# Nanobody variants against a Blautia PTS EIIB domain

The surface covered by this nanobody was a patch of loops, strands and helices on a PTS EIIB type-1 domain-containing protein from Blautia. It offered a mixture of hydrophobic and basic side chains.

Target sequence: MREKRISKEIDFKEMAQAFLEGAGGRENIISCYNCITRLRLKVKEHTAVDEEKIKDSGAAAVFWPEADLLHIVLGPQVFDVAREMKKLMEK

Starting nanobody: EVQLVESGGGLVQPGGSLTLSCAASGSISSIDVWAWYRQAPGKKRELVAGIFRGGSIYYADSVKGRFTISRDNAKNSVYLQMNSLRAEDTAVYYCAWELDDENGTMHWGQGTLVTVSS

This is the structural model for those sequences.
């Protein structure tokens, strides 16, 4: 695994974990889906979100189109990250 | 305003092929990303394929190996070549693109119906 660091699946699992934690944890996330370039999260508490952690974990940008709607810009890798996010959201 | 027009849908037998086209018109600067979605009766709309300016391509697992997305930037168009069609591919197919703005506004076409039936 480490020797094949060209594998994006490993990075996507780590990214998804960091985004889940940065979004305030599973309990703070009401819904999570993606569009073409962005992961889109509805959150309970805006103030529980650590935007710096999200940016430091691979996001190209972070936007708040509404007070409770978080957009994490990822570009083409969003599809793989969203798949990993869904796995992590499952309990 | 940007308008998306899909074409190429129709009735085809299982194992057949169709090519879907989507052209963008209106006030367009540059489209960095296109996607095709589909919605079967009674089901949620699902992503089928996406293509990015840099050449990255995504396919849903259900269509990998059978569908090919491509783009023509000079014509502001995206295409979906659908081969080896199955009954479960029956759906309204929508092209979409996402604005590079704070809201990430999605632009959708009105859809083109693909029916796979003998």
């Amino acid at each position: 695994m480490r020797e094949k660091r060209i594998s994006k699946e490993i990075d996507f699992k780590e990214m998804a974990q960091a985004f889940l934690e940065g979004a305030g944890g599973r309990e703070n996330i009401i819904s999570c889906y993606n569009c073409i370039t962005r992961l889109r999260l509805k959150v309970k508490e805006h103030t529980a979100v650590d935007e710096e952690k999200i940016k430091d974990s691979g996001a190209a940008a972070v936007f708040w189109p509404e007070a409770d709607l978080l957009h994490i810009v990822l570009g083409p890798q969003v599809f793989d990250v969203a798949r990993e996010m869904k796995k992590l959201m499952e309990k | 305003e940007v308008q998306l027009v899909e074409s190429g849908g129709g009735l085809v037998q299982p194992g057949g092929s169709l090519t879907l086209s989507c052209a963008a018109s209106g006030s367009i600067s540059s489209i960095d990303v296109w996607a095709w979605y589909r919605q079967a009766p009674g089901k949620k709309r699902e992503l089928v394929a996406g293509i990015f300016r840099g050449g990255s391509i995504y396919y849903a697992d259900s269509v990998k190996g059978r569908f090919t997305i491509s783009r023509d930037n000079a014509k502001n168009s995206v295409y979906l070549q659908m081969n080896s069609l199955r009954a479960e591919d029956t759906a309204v197919y929508y092209c979409a693109w996402e604005l590079d703005d704070e809201n990430g506004t999605m632009h959708w076409g009105q859809g083109t119906l693909v029916t796979v039936s003998s």

The target's loops supplied C35, I36, T37, W64, P65 and G75, its strands R38, R40, F63 and H71, and its helices P76, F79 and K86. Numbering runs sequentially along each chain, with no antibody scheme. Every complex here was modelled, and every outcome was predicted rather than measured.

## 1. Y58D and N103R

The binder's Y58 in CDR2 became aspartate, and N103 in CDR3 became arginine. The starting design could not be placed reliably on the target, so none of its residues had assignable contacts. The pair was evaluated for predicted binding, and the call was neutral, so neither mutation was kept.

D58 lay against target F79 and formed a salt bridge with R83, but also approached the like-charged D80. Binder R103 paired with target E66. Repulsion and the cost of desolvating charges may have cancelled what the bridges offered.

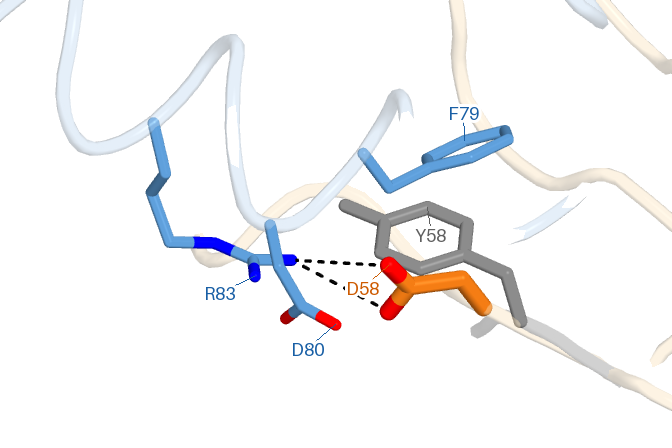
Y58D beside target F79, D80 and R83, with the old side chain gray, the new one orange and target residues blue. These views use one predicted model apiece and draw its polar contacts as dashes; only those that persist from model to model count as bonds in the text.

## 2. E98W and G104E

In CDR3, E98 became a bulky tryptophan and the flexible G104 became glutamate. Against the target, this variant was predicted to perform worse than the start, still the best design so far. Its placement was uncertain, and the loss could not be assigned to either mutation.

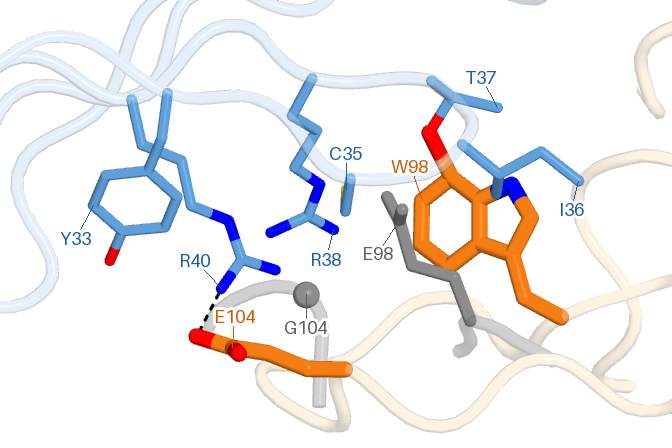
E98W and G104E with target Y33, C35, I36, T37, R38 and R40.

## 3. M106I

This mutation exchanged a pliable CDR3 methionine for the β-branched isoleucine. The expected effect on affinity was detrimental. Both residues are hydrophobic, which suggested that shape or reach mattered, though there were no dependable contacts to check this against.

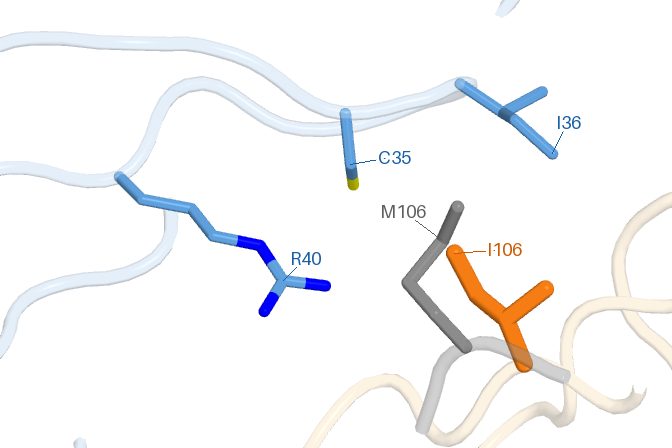
M106I with target C35, I36 and R40.

## 4. G104D

Here the binder's G104 alone was changed, to aspartate. For modelled binding, the mutation was harmful. The complex remained poorly defined, but glycine allows tight approaches and unusual backbone angles, and CDR3 may have needed one or the other.

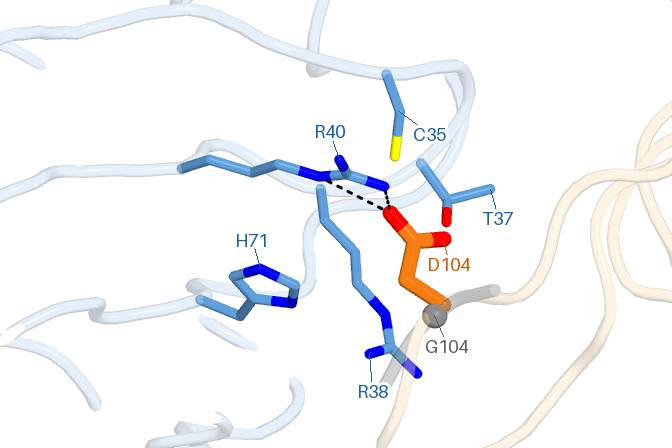
G104D with target C35, T37, R38, R40 and H71.

## 5. N103D

The amide of binder N103 became a carboxylate of nearly the same shape. When its effect on binding was computed, the call was neutral, and the start was retained. D103 only grazed target R38, R40, P65 and H71, perhaps too loosely for its charge to profit from the arginines.

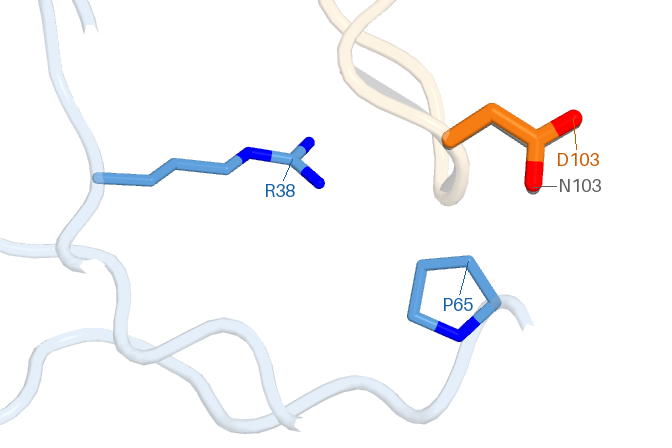
N103D with target R38 and P65.

## 6. E102A

E102 in CDR3 was cut back to alanine, removing its charge and most of its length. The variant was predicted to perform on par with the best design so far and was not kept. It had no settled position on the target, but the tie suggested that this glutamate gave little net benefit.

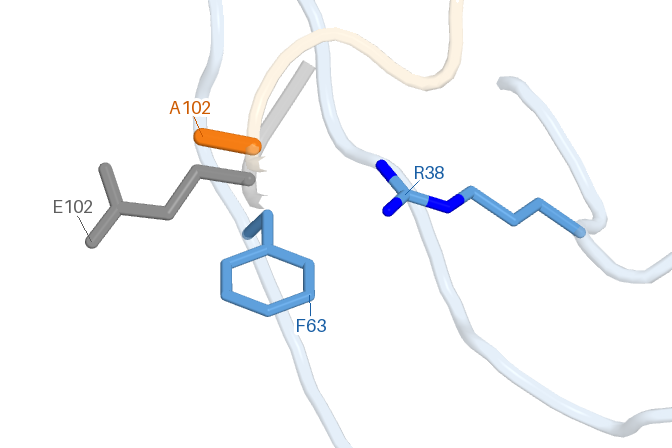
E102A with target R38 and F63.

## 7. S56F

The small, polar S56 in CDR2 became phenylalanine. The computed effect on affinity was detrimental. The ring may have been hard to accommodate, although the model was too uncertain to show a cause.

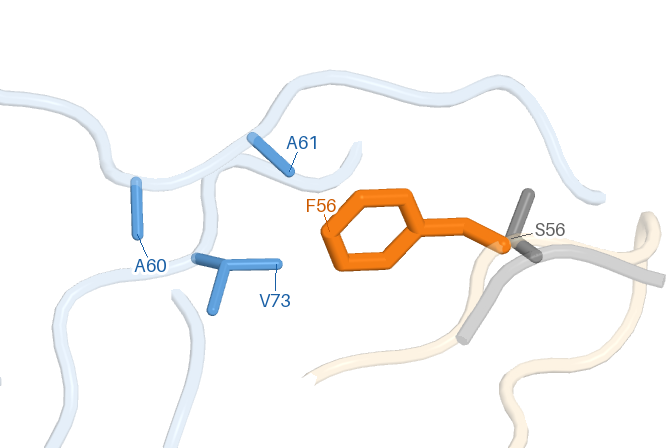
S56F with target A60, A61 and V73, the old binder laid onto the new pose.

## 8. W97V and E102W

CDR3 lost a tryptophan at 97, replaced by valine, and gained one at 102. For predicted binding, the combination was harmful. No trustworthy contacts emerged. W97, at the base of the loop, might have supported its conformation, but either mutation could have been responsible.

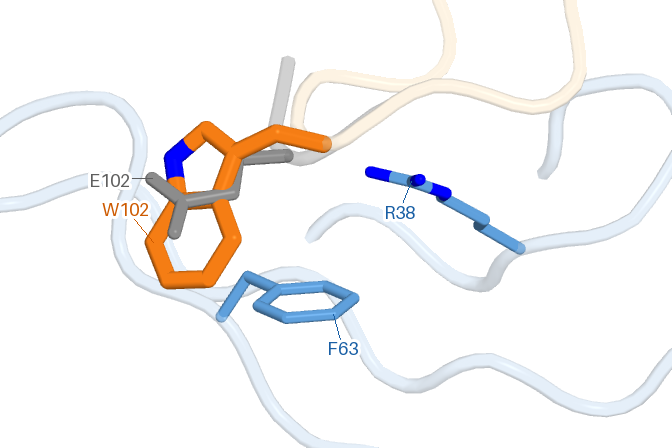
E102W with target R38 and F63.

## 9. E98S

The binder's E98 became a short, uncharged serine. The mutation was assessed for its effect on binding, and the prediction was unfavorable. The binding mode stayed unresolved, yet the contrast with E102A implied that the charge or length of this particular glutamate was useful.

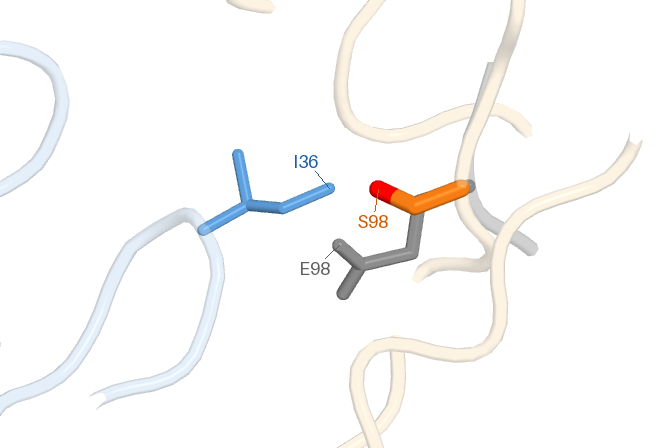
E98S with target I36, the old binder superposed on the new pose.

## 10. W97V and E102P

W97V was now paired with a proline at binder position 102, which restricts the backbone. Against the target, this variant was expected to perform worse than the start, and it could not be positioned with confidence. Both pairs containing W97V had lost ground, casting suspicion on it, but it was never tested alone.

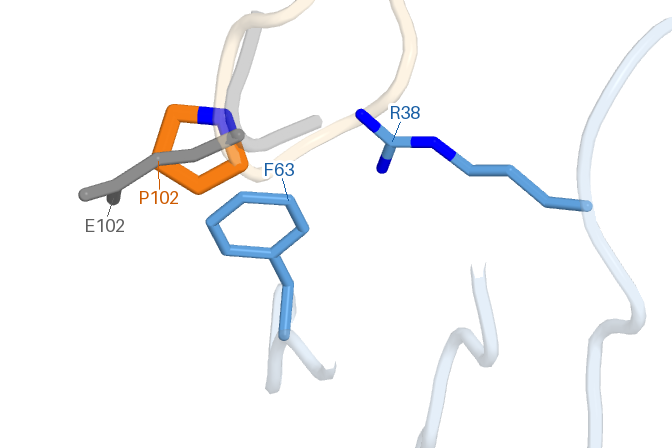
E102P with target R38 and F63.

## 11. E102I and N103S

Two CDR3 neighbours changed together, E102 to isoleucine and N103 to serine. The predicted effect on affinity was beneficial, and this became the best design so far.

I102 rested against target F63 and made a backbone hydrogen bond to R38, while S103 only brushed R38, R40, P65 and H71. An aliphatic side chain plausibly suited the aromatic neighbour better than glutamate did. Since alanine had been neutral, simply removing the charge seemed insufficient, although the credit here belonged to the pair.

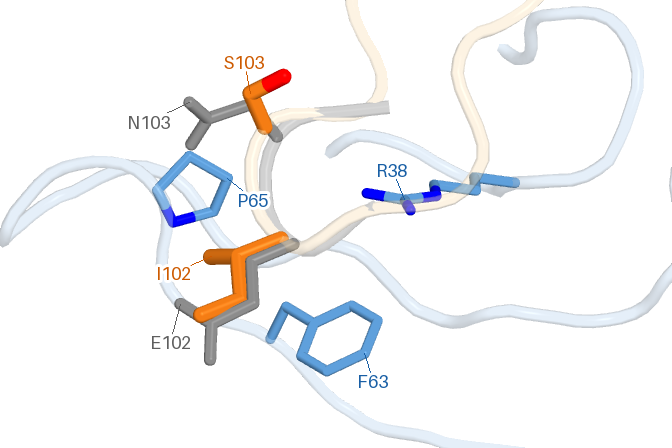
E102I and N103S with target R38, F63 and P65.

## 12. E98M

On this new background, binder E98 became methionine. The glutamate had lain against target I36 and T37, hydrogen-bonded to both backbones and to the T37 side chain, and formed salt bridges with R38 and R40. For modelled binding, the mutation was harmful.

The variant no longer had a well-defined position. Methionine has similar reach but cannot replace a carboxylate's polar interactions, a likely explanation that also fitted the earlier loss with serine.

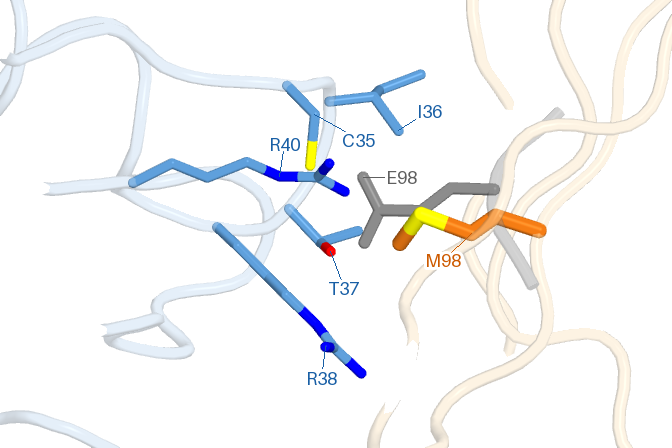
E98M with target C35, I36, T37, R38 and R40.

## 13. V33A

V33 in CDR1, which had contacted target I36, was trimmed to alanine. Its effect on binding was computed, and the call was strongly favorable. The mutation was carried forward with E102I and N103S.

A33 still touched target I36, and the binder's framework Y37 now did too. Binder F52 gained target T37 and gave up F79, binder S56 left target P76, and binder K44 came near the like-charged target K86. I would infer that the smaller side chain let the nanobody reseat around the I36 loop, with a fit that outweighed those costs.

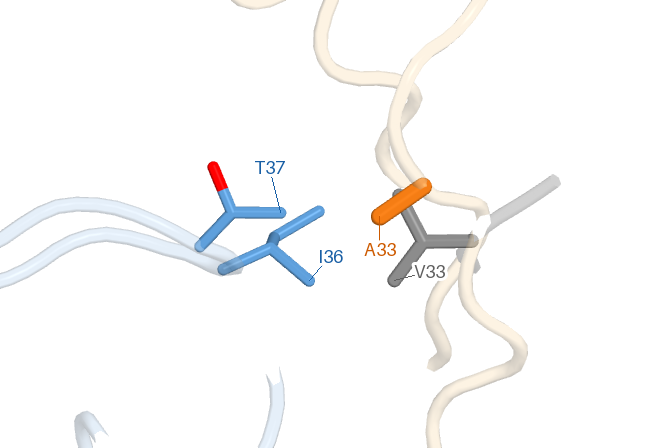
V33A with target I36 and T37.

## 14. Y58L

Y58 in CDR2 had leaned on target F79 and was replaced by leucine. The variant was predicted to perform better than the best design so far, and took its place.

L58 kept the same partner, so the contacts alone did not explain the gain. A compact hydrophobic side chain may have fitted the ring more comfortably. Aspartate had also reached F79 in the first trial, but alongside another mutation and on a different background.

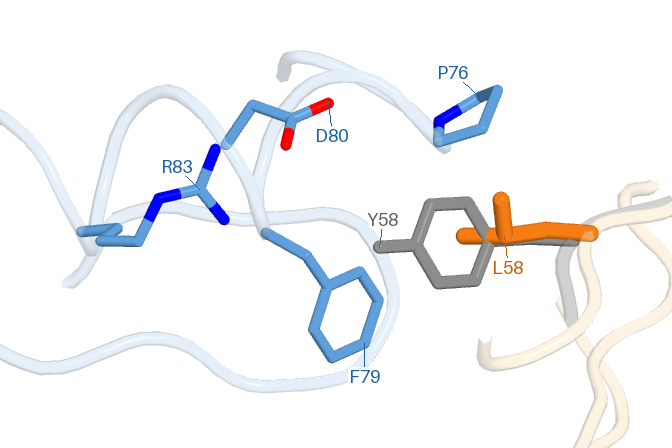
Y58L with target P76, F79, D80 and R83.

## 15. F52R and G104Q

F52 in CDR2 became arginine, and G104 in CDR3 became glutamine. The phenylalanine had covered target I36, T37, G75 and P76, and the glycine had made a backbone hydrogen bond to target R40. The expected effect on affinity was severely detrimental.

The model lost its defined binding mode. Arginine probably suited that largely nonpolar patch poorly, and every replacement of G104 had now appeared in a losing variant. The two effects could not be separated.

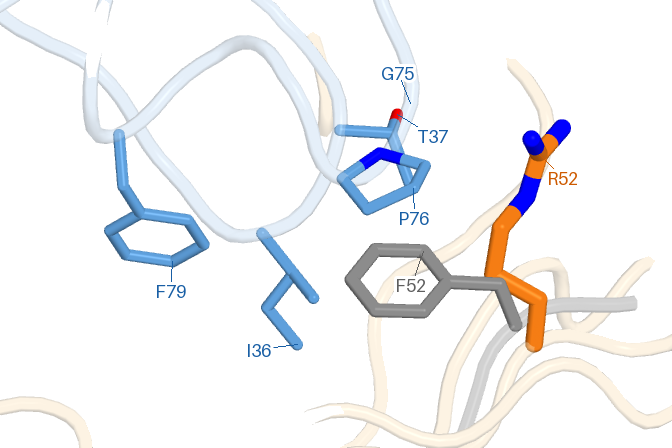
F52R with target I36, T37, G75, P76 and F79, the variant laid onto the earlier design's pose.

## 16. E98D and D100S

In CDR3, E98 was shortened to aspartate and D100 became serine. E98 had engaged target I36, T37, R38 and R40, whereas D100 had no consistent partner. For predicted binding, the pair was very harmful.

D98 still touched target I36 and hydrogen-bonded to T37, but the salt bridges and the bond to the I36 backbone were gone. S100 only skimmed target R38, and binder I102 lost the contact it had by then with target P65. Aspartate was probably too short to serve both the loop and the arginines, though D100S may have contributed.

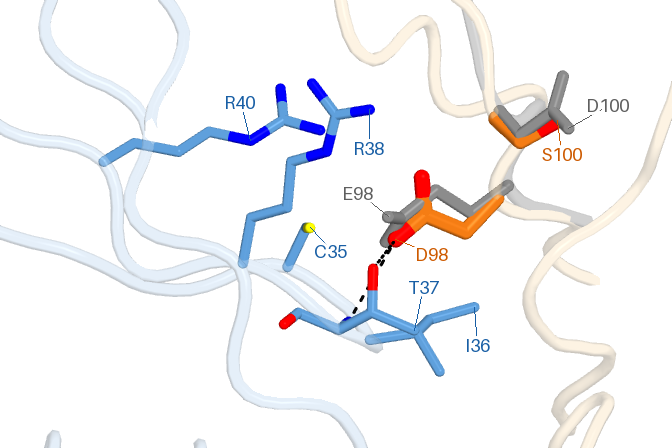
E98D and D100S with target C35, I36, T37, R38 and R40.

## 17. L99N

L99 in CDR3, which had made only glancing contact with target R38, became asparagine. The mutation was evaluated for predicted binding, and the call was unfavorable.

N99 was just as peripheral to R38, while binder D32 gained a hydrogen bond to target T37 and binder I102 regained target F63. These contacts did not explain the loss. The leucine may have helped hold CDR3 in shape.

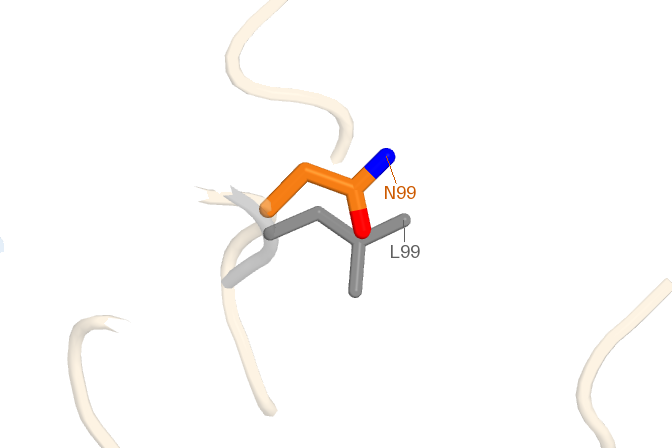
L99N, with no target residue close enough to be drawn.

## The best design and what the target wants

The best design overall came from trial 14 and carried V33A, Y58L, E102I and N103S. It was predicted to bind far better than the start, with a confidently modelled interface.

Final sequence: EVQLVESGGGLVQPGGSLTLSCAASGSISSIDAWAWYRQAPGKKRELVAGIFRGGSILYADSVKGRFTISRDNAKNSVYLQMNSLRAEDTAVYYCAWELDDISGTMHWGQGTLVTVSS

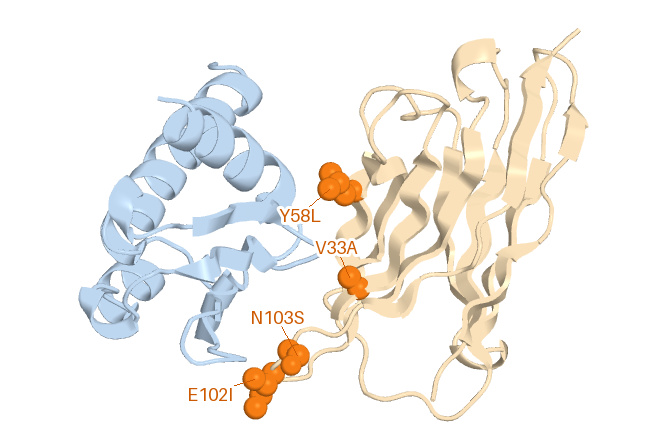
The whole final complex, with the target pale blue, the binder pale orange and side chains that differ from the start as orange spheres.

The predictions favored a close-fitting, mostly hydrophobic cradle for target I36, built from binder A33, A35, Y37, F52 and M106. Alanine was much preferred to valine at 33, and methionine, which also met target C35, to isoleucine at 106. Binder F52 extended the nonpolar contact to target P76, while binder L47 and L58 covered target F79.

On the polar side, they favored glutamate at binder position 98, long enough to bond to the target's I36–T37 backbone and reach R38 and R40. Binder D101, I102 and G104 added backbone hydrogen bonds to those arginines, with isoleucine at 102 and serine at 103 supported as a pair.

The predictions argued against replacing the binder's E98, G104 or L99, or putting a large ring at 56. Arginine at 52 and valine at 97 were suspect too, though only from paired mutations. Extra acidic residues near the target's arginines brought no expected gain, so the favored binder relied on a well-placed glutamate beside snug nonpolar packing.